Substitutions in a minibinder designed against a mycobacterial DUF427 protein

The target is a DUF427 domain-containing protein from an unclassified Mycobacterium.

Target sequence: MTHGHSGRRPIHIPTDEYPITVNPTGRRVTVRIGDEIIADSANALTLQESNHPAVQYIPLSDVKTDLLARSQTTSYCPFKGDAAYFHVTTAAGRCVADAIWTYEQPFAAVAPIAGHVAFYSDKADISVADA

Starting design, a 72-residue minibinder: MKEEKFEYKGYTVTAKYKEKTENGYKRYKMDAILIKDGEEKEYKKKYIYDAFSEEEAIESMKEMLKDWIDEN

All structures, and all verdicts on whether a substitution strengthens, weakens or maintains binding, come from computation rather than measurement.

Round 1 puts glutamate in place of Ile48, in the binder's fifth strand. The starting design has no reliable placement on the target, so the isoleucine's contacts are unknown. The variant is predicted to bind worse. It also lacks a settled position, leaving no contacts to explain the result.

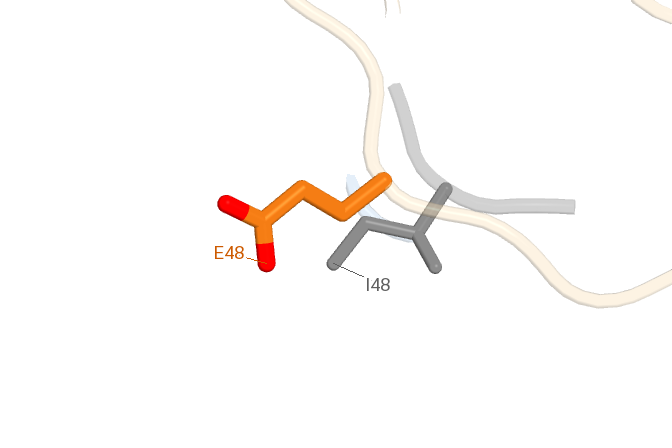
Glutamate (orange) in place of Ile48 (gray), with the old binder overlaid on the new pose and no target residue (blue in other close-ups) near enough to draw. Dashes in these pictures mark polar contacts in a single prediction; the discussion ignores those that don't recur across predictions.

Round 2 tries proline in place of Asp50, in the same strand and likewise without assignable contacts. The predicted effect is negative. No binding mode emerges, but proline lacks a backbone amide hydrogen and may interfere with strand pairing.

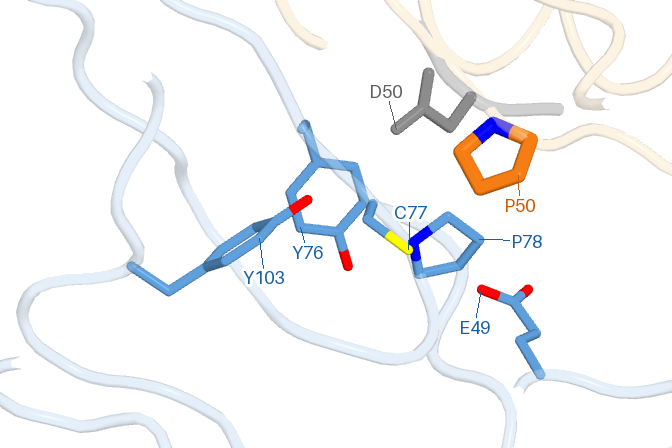
Proline in place of Asp50, with target residues including Tyr76, Cys77 and Pro78.

Round 3 places phenylalanine in place of Tyr8, a first-strand residue with no established partner. The variant comes out about level in the prediction and is not kept. Its ring rests against target His5, a contact that appears to add little.

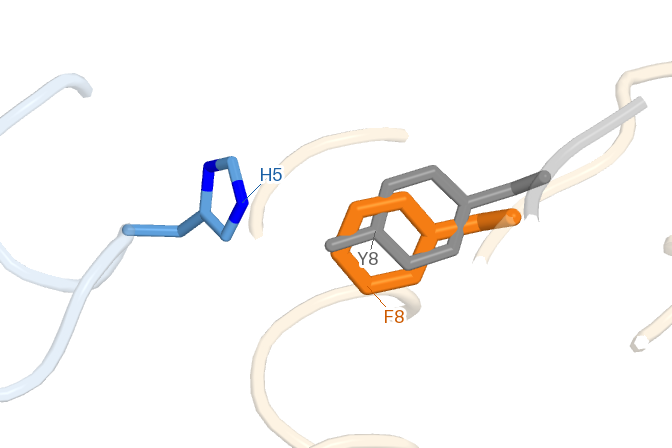
Phenylalanine in place of Tyr8, with target His5.

Round 4 introduces leucine in place of Glu56, in the binder's helix, where contacts are also undefined. The variant underperforms in silico. It cannot be positioned reliably, so the cost of trading an acid for a hydrophobic side chain is unexplained.

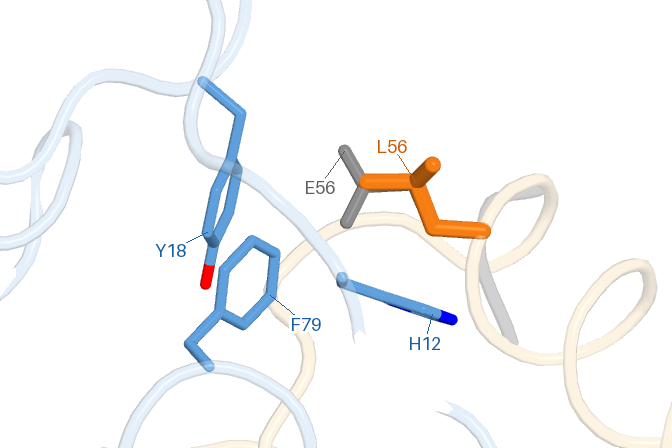
Leucine in place of Glu56, with the old binder overlaid on the new pose, beside target His12, Tyr18 and Phe79.

Round 5 reverses the charge at that position of the starting design, with arginine in place of Glu56. This comes out behind in the prediction. The complex remains uncertain, although the two results together suggest that the acidic side chain is useful.

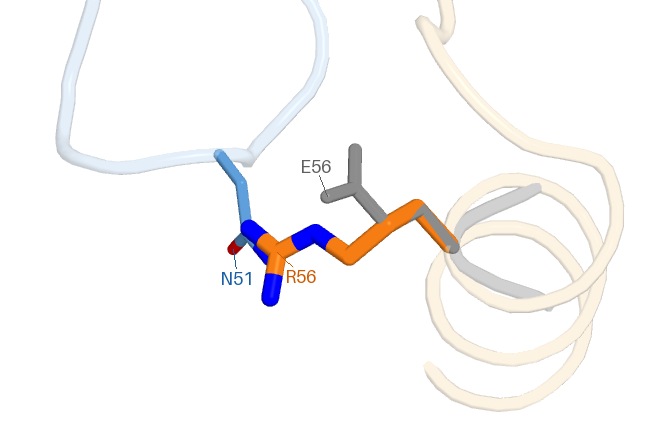
Arginine in place of Glu56, with the old binder overlaid on the new pose, beside target Asn51.

Round 6 tests methionine in place of Asn23, a loop residue whose partners are unknown. Predicted binding is essentially unchanged, and the asparagine stays. The methionine lies against target Tyr120, but the meeting of nonpolar surfaces brings no evident gain.

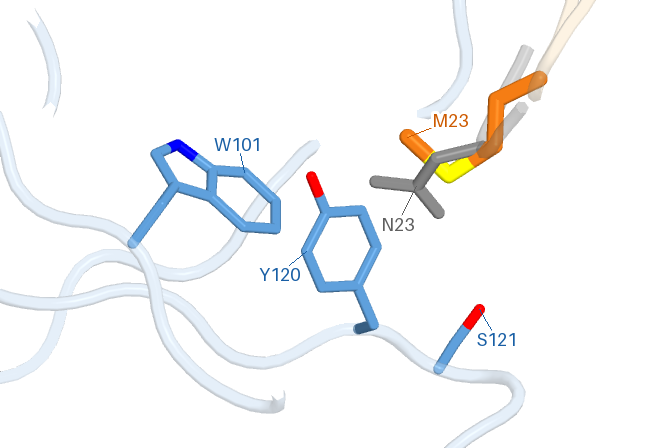
Methionine in place of Asn23, with target Trp101, Tyr120 and Ser121.

Round 7 puts aspartate in place of Lys66, late in the helix and without defined contacts. The variant is predicted to bind worse than the starting design. Its placement is unresolved, though aspartate's low helix propensity is a possible cause.

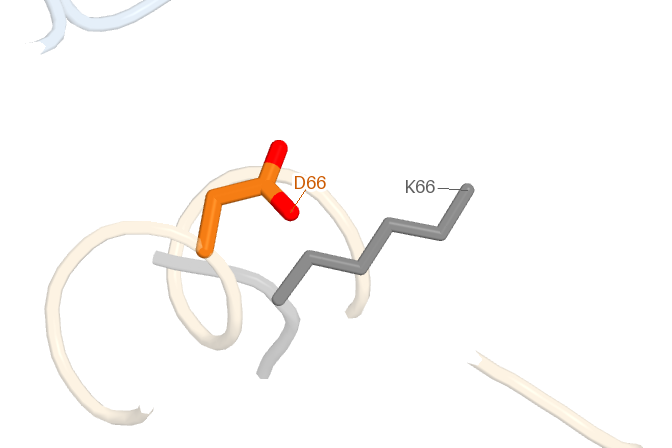
Aspartate in place of Lys66, with the old binder overlaid on the new pose and no target residue within drawing range.

Round 8 tries histidine in place of Tyr47, a fifth-strand residue with no known partner. The predicted effect is positive, and the variant becomes the best design so far. The binder now takes a definite position, with His47 hydrogen-bonded to target Thr74. The shorter ring, able to donate or accept a hydrogen bond, probably suits the threonine better than tyrosine does.

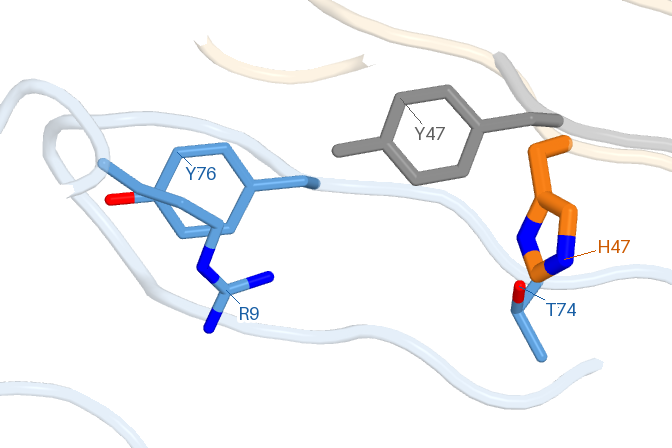
Histidine in place of Tyr47, with target Arg9, Thr74 and Tyr76.

Round 9 starts from the His47 design and puts serine in place of Asp67, a helix residue that hydrogen-bonds to target His5. The predicted effect is about neutral, and the substitution is not retained. Serine only grazes His5, which suggests that the original bond contributes little.

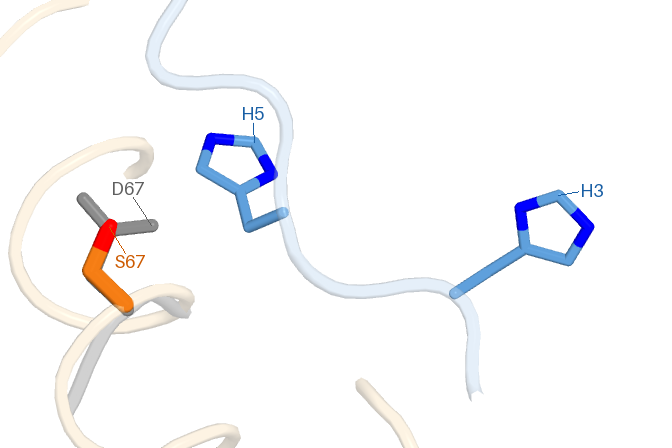
Serine in place of Asp67, with target His3 and His5.

Round 10 returns to aspartate in place of Lys66, now that the lysine leans on target His5. The variant comes out far behind in the prediction and loses its defined placement. Aspartate has now fared poorly in two backgrounds, perhaps because it weakens the helix or adds negative charge near the binder's own Glu63 and Asp67.

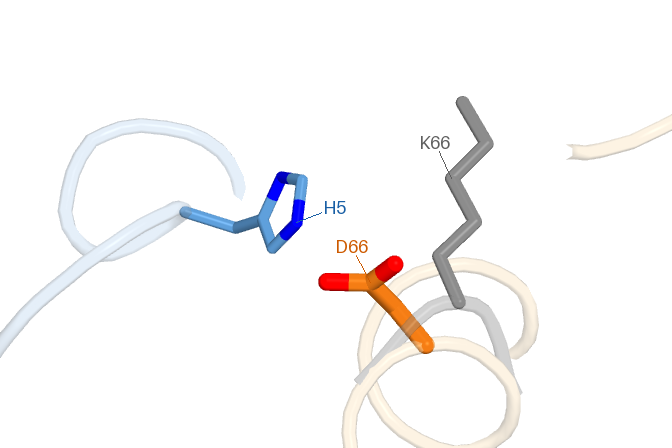
Aspartate in place of Lys66, with target His5.

Round 11 introduces tryptophan in place of Glu56, which sits against target Pro10 and His12 and hydrogen-bonds to the latter. The variant is predicted to bind far worse. No dependable arrangement of the complex remains. The bulky indole cannot accept a hydrogen bond as the carboxylate does, and it may also crowd the site.

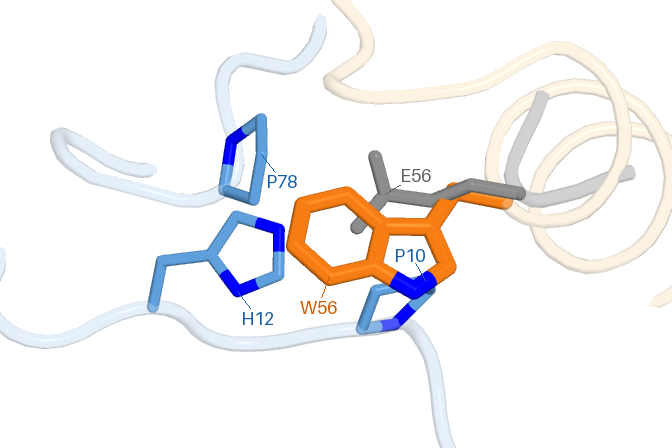
Tryptophan in place of Glu56, overlaid on the earlier design's pose, with target Pro10, His12 and Pro78.

Round 12 tests leucine in place of Tyr8, whose ring contacts target His5. The variant outperforms the best design so far by a wide margin in silico, and Leu8 is carried forward with His47. Leucine itself has no persistent contact with the target, but the interface shifts. Binder His47 gains packing against target Thr74 and Ser75, and binder Ser60 against target Pro10. Meanwhile, binder Tyr49 eases away from target Tyr76, and binder Glu63 and Lys66 lose their contacts with target His5. Since phenylalanine was neutral, albeit in the starting design, removing the aromatic ring may be what lets the binder settle more favorably.

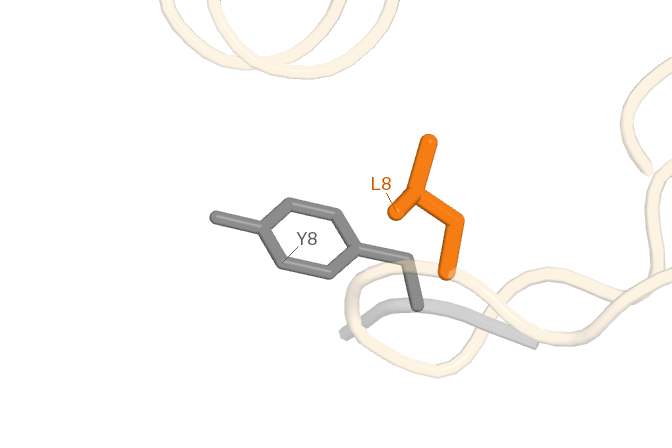
Leucine in place of Tyr8, with the old binder overlaid on the new pose and no target residue close enough to show.

Round 13 puts aspartate in place of Met64, a helix residue that just brushes target Arg9. The variant is predicted to bind better, and Asp64 joins the retained substitutions. It forms a salt bridge with Arg9, while binder Ser60 loses its contact with target Pro10. Pairing the arginine's positive charge probably outweighs both that loss and any cost of aspartate to the helix.

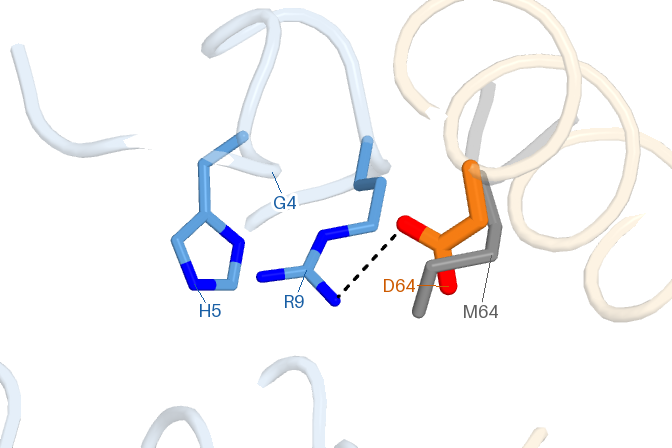
Aspartate in place of Met64, with target Gly4, His5 and Arg9.

Round 14 tries isoleucine in place of Asp67, which now touches target Ser6 and hydrogen-bonds to its backbone. The two designs perform about equally in silico, so aspartate remains. Isoleucine instead rests on target His5. Together with the serine result, this suggests a tolerant position where no particular contact is essential.

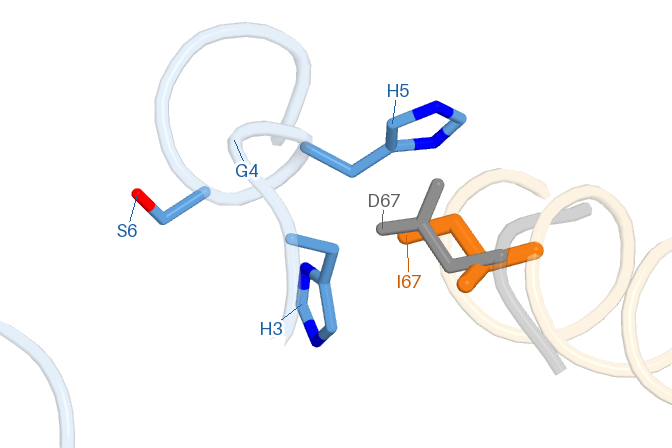
Isoleucine in place of Asp67, with target His3, Gly4, His5 and Ser6.

Round 15 introduces tryptophan in place of Phe52, a loop residue nestled among target His12, Tyr18 and Phe79. The predicted effect is negative. Tryptophan meets the same residues, so the contacts alone do not explain the decline, though the larger ring may fit this aromatic cluster less comfortably.

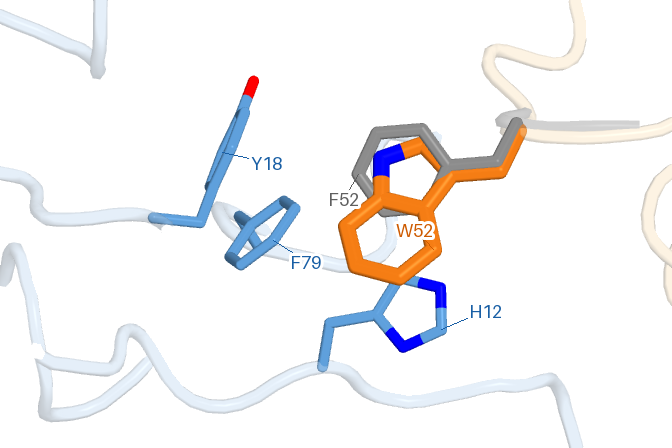
Tryptophan in place of Phe52, with target His12, Tyr18 and Phe79.

Round 16 repeats proline in place of Asp50, which now makes a main-chain hydrogen bond with the backbone of target Tyr76 and lies against target Cys77. The variant underperforms severely in silico and can no longer be placed with confidence. Proline's constrained backbone and missing amide hydrogen probably disrupt the pairing of binder and target strands, consistent with round 2.

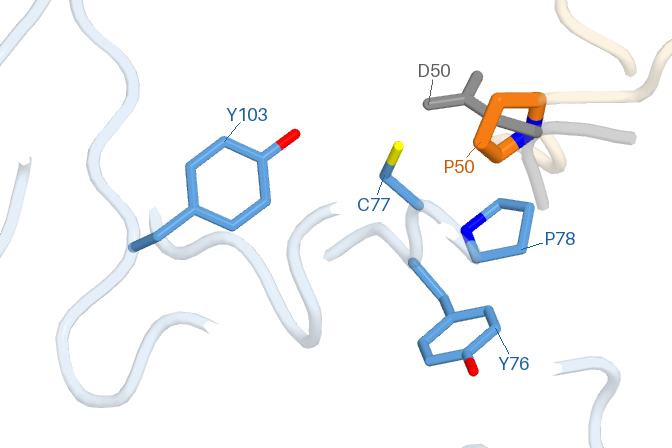
Proline in place of Asp50, with target Tyr76, Cys77, Pro78 and Tyr103.

Round 17 tests arginine in place of Tyr49, a fifth-strand residue in only marginal contact with target Tyr76. The variant is predicted to bind far worse, and its position becomes uncertain. So slight a contact does not account for the loss. Tyrosine may support the binder's strand, or arginine may be repelled by nearby target Arg9.

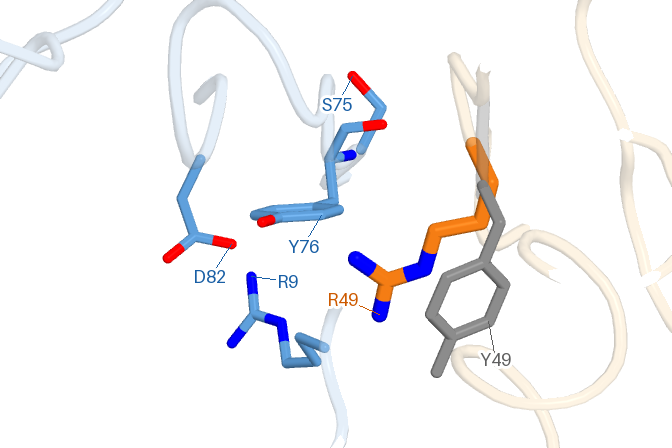
Arginine in place of Tyr49, with target Arg9, Ser75, Tyr76 and Asp82.

Round 18 puts tyrosine in place of Phe52, adding a hydroxyl to the ring that contacts target His12, Tyr18 and Phe79. The variant comes out behind in the prediction. It keeps His12 and Phe79 as partners but loses Tyr18. As with tryptophan, the site seems less suited to a ring that is larger and more polar than phenylalanine.

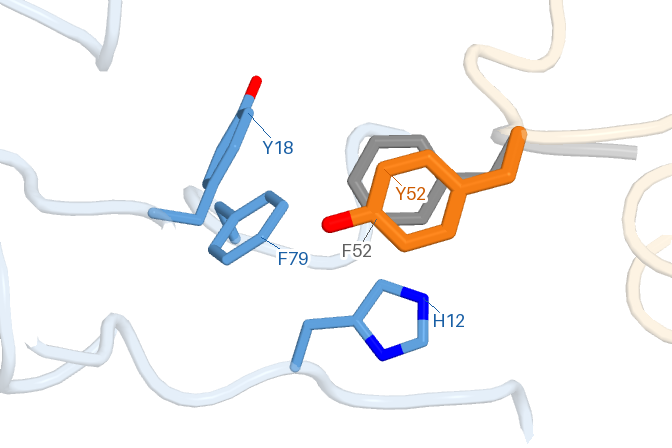
Tyrosine in place of Phe52, with target His12, Tyr18 and Phe79.

Round 19 tries serine in place of Glu56, which still lies against target Pro10 and His12 and hydrogen-bonds to the histidine. The predicted effect is strongly negative. Serine scarcely reaches target Pro10, His12 and Pro78, and binder Lys46 loses its contact with target Gln72. Because leucine, arginine and tryptophan also fall short, the position probably needs glutamate's combination of reach and a hydrogen-bond acceptor.

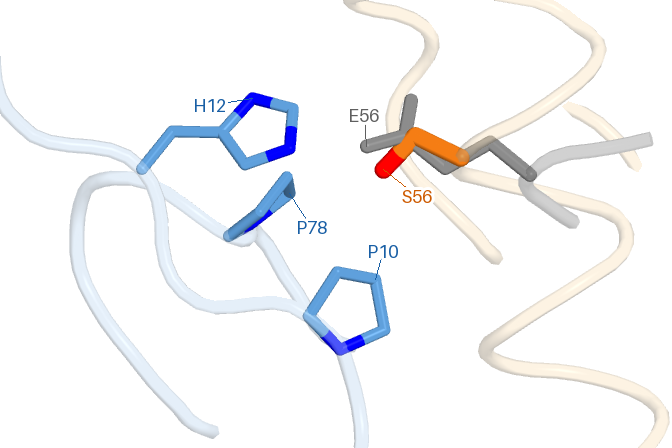
Serine in place of Glu56, with target Pro10, His12 and Pro78.

The best design overall carries leucine in place of Tyr8, histidine in place of Tyr47 and aspartate in place of Met64. It is predicted to bind far better than the starting design, and its interface is modelled with confidence.

Final sequence: MKEEKFELKGYTVTAKYKEKTENGYKRYKMDAILIKDGEEKEYKKKHIYDAFSEEEAIESMKEDLKDWIDEN

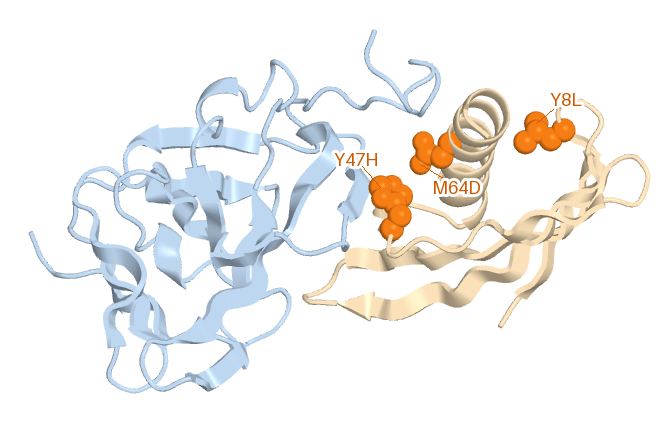
The whole final complex, with the target in pale blue, the binder in pale orange and the side chains that differ from the start as orange spheres.

Against this target, the predictions favor a binder that pairs with the strand running from target Thr74 to Cys77. Binder Lys46, Ile48 and Asp50 supply the backbone hydrogen bonds, and a compact polar ring, His47, engages target Thr74 and Ser75. They also favor phenylalanine at binder position 52 for the target's His12, Tyr18 and Phe79 cluster, and two acids on the helix: Glu56 for target His12 and Pro10, and Asp64 for target Arg9. Leucine is preferred at binder position 8, apparently through an indirect effect. Binder Tyr25 and Arg27 add modelled hydrogen bonds to target Glu49 and Tyr85, respectively, although their importance is untested.

Within the binder, the predictions disfavor proline at position 50, glutamate at 48, arginine at 49, aspartate at 66, larger rings at 52 and every replacement tried for Glu56. Position 67 accepts either a small polar or a hydrophobic side chain with little predicted effect.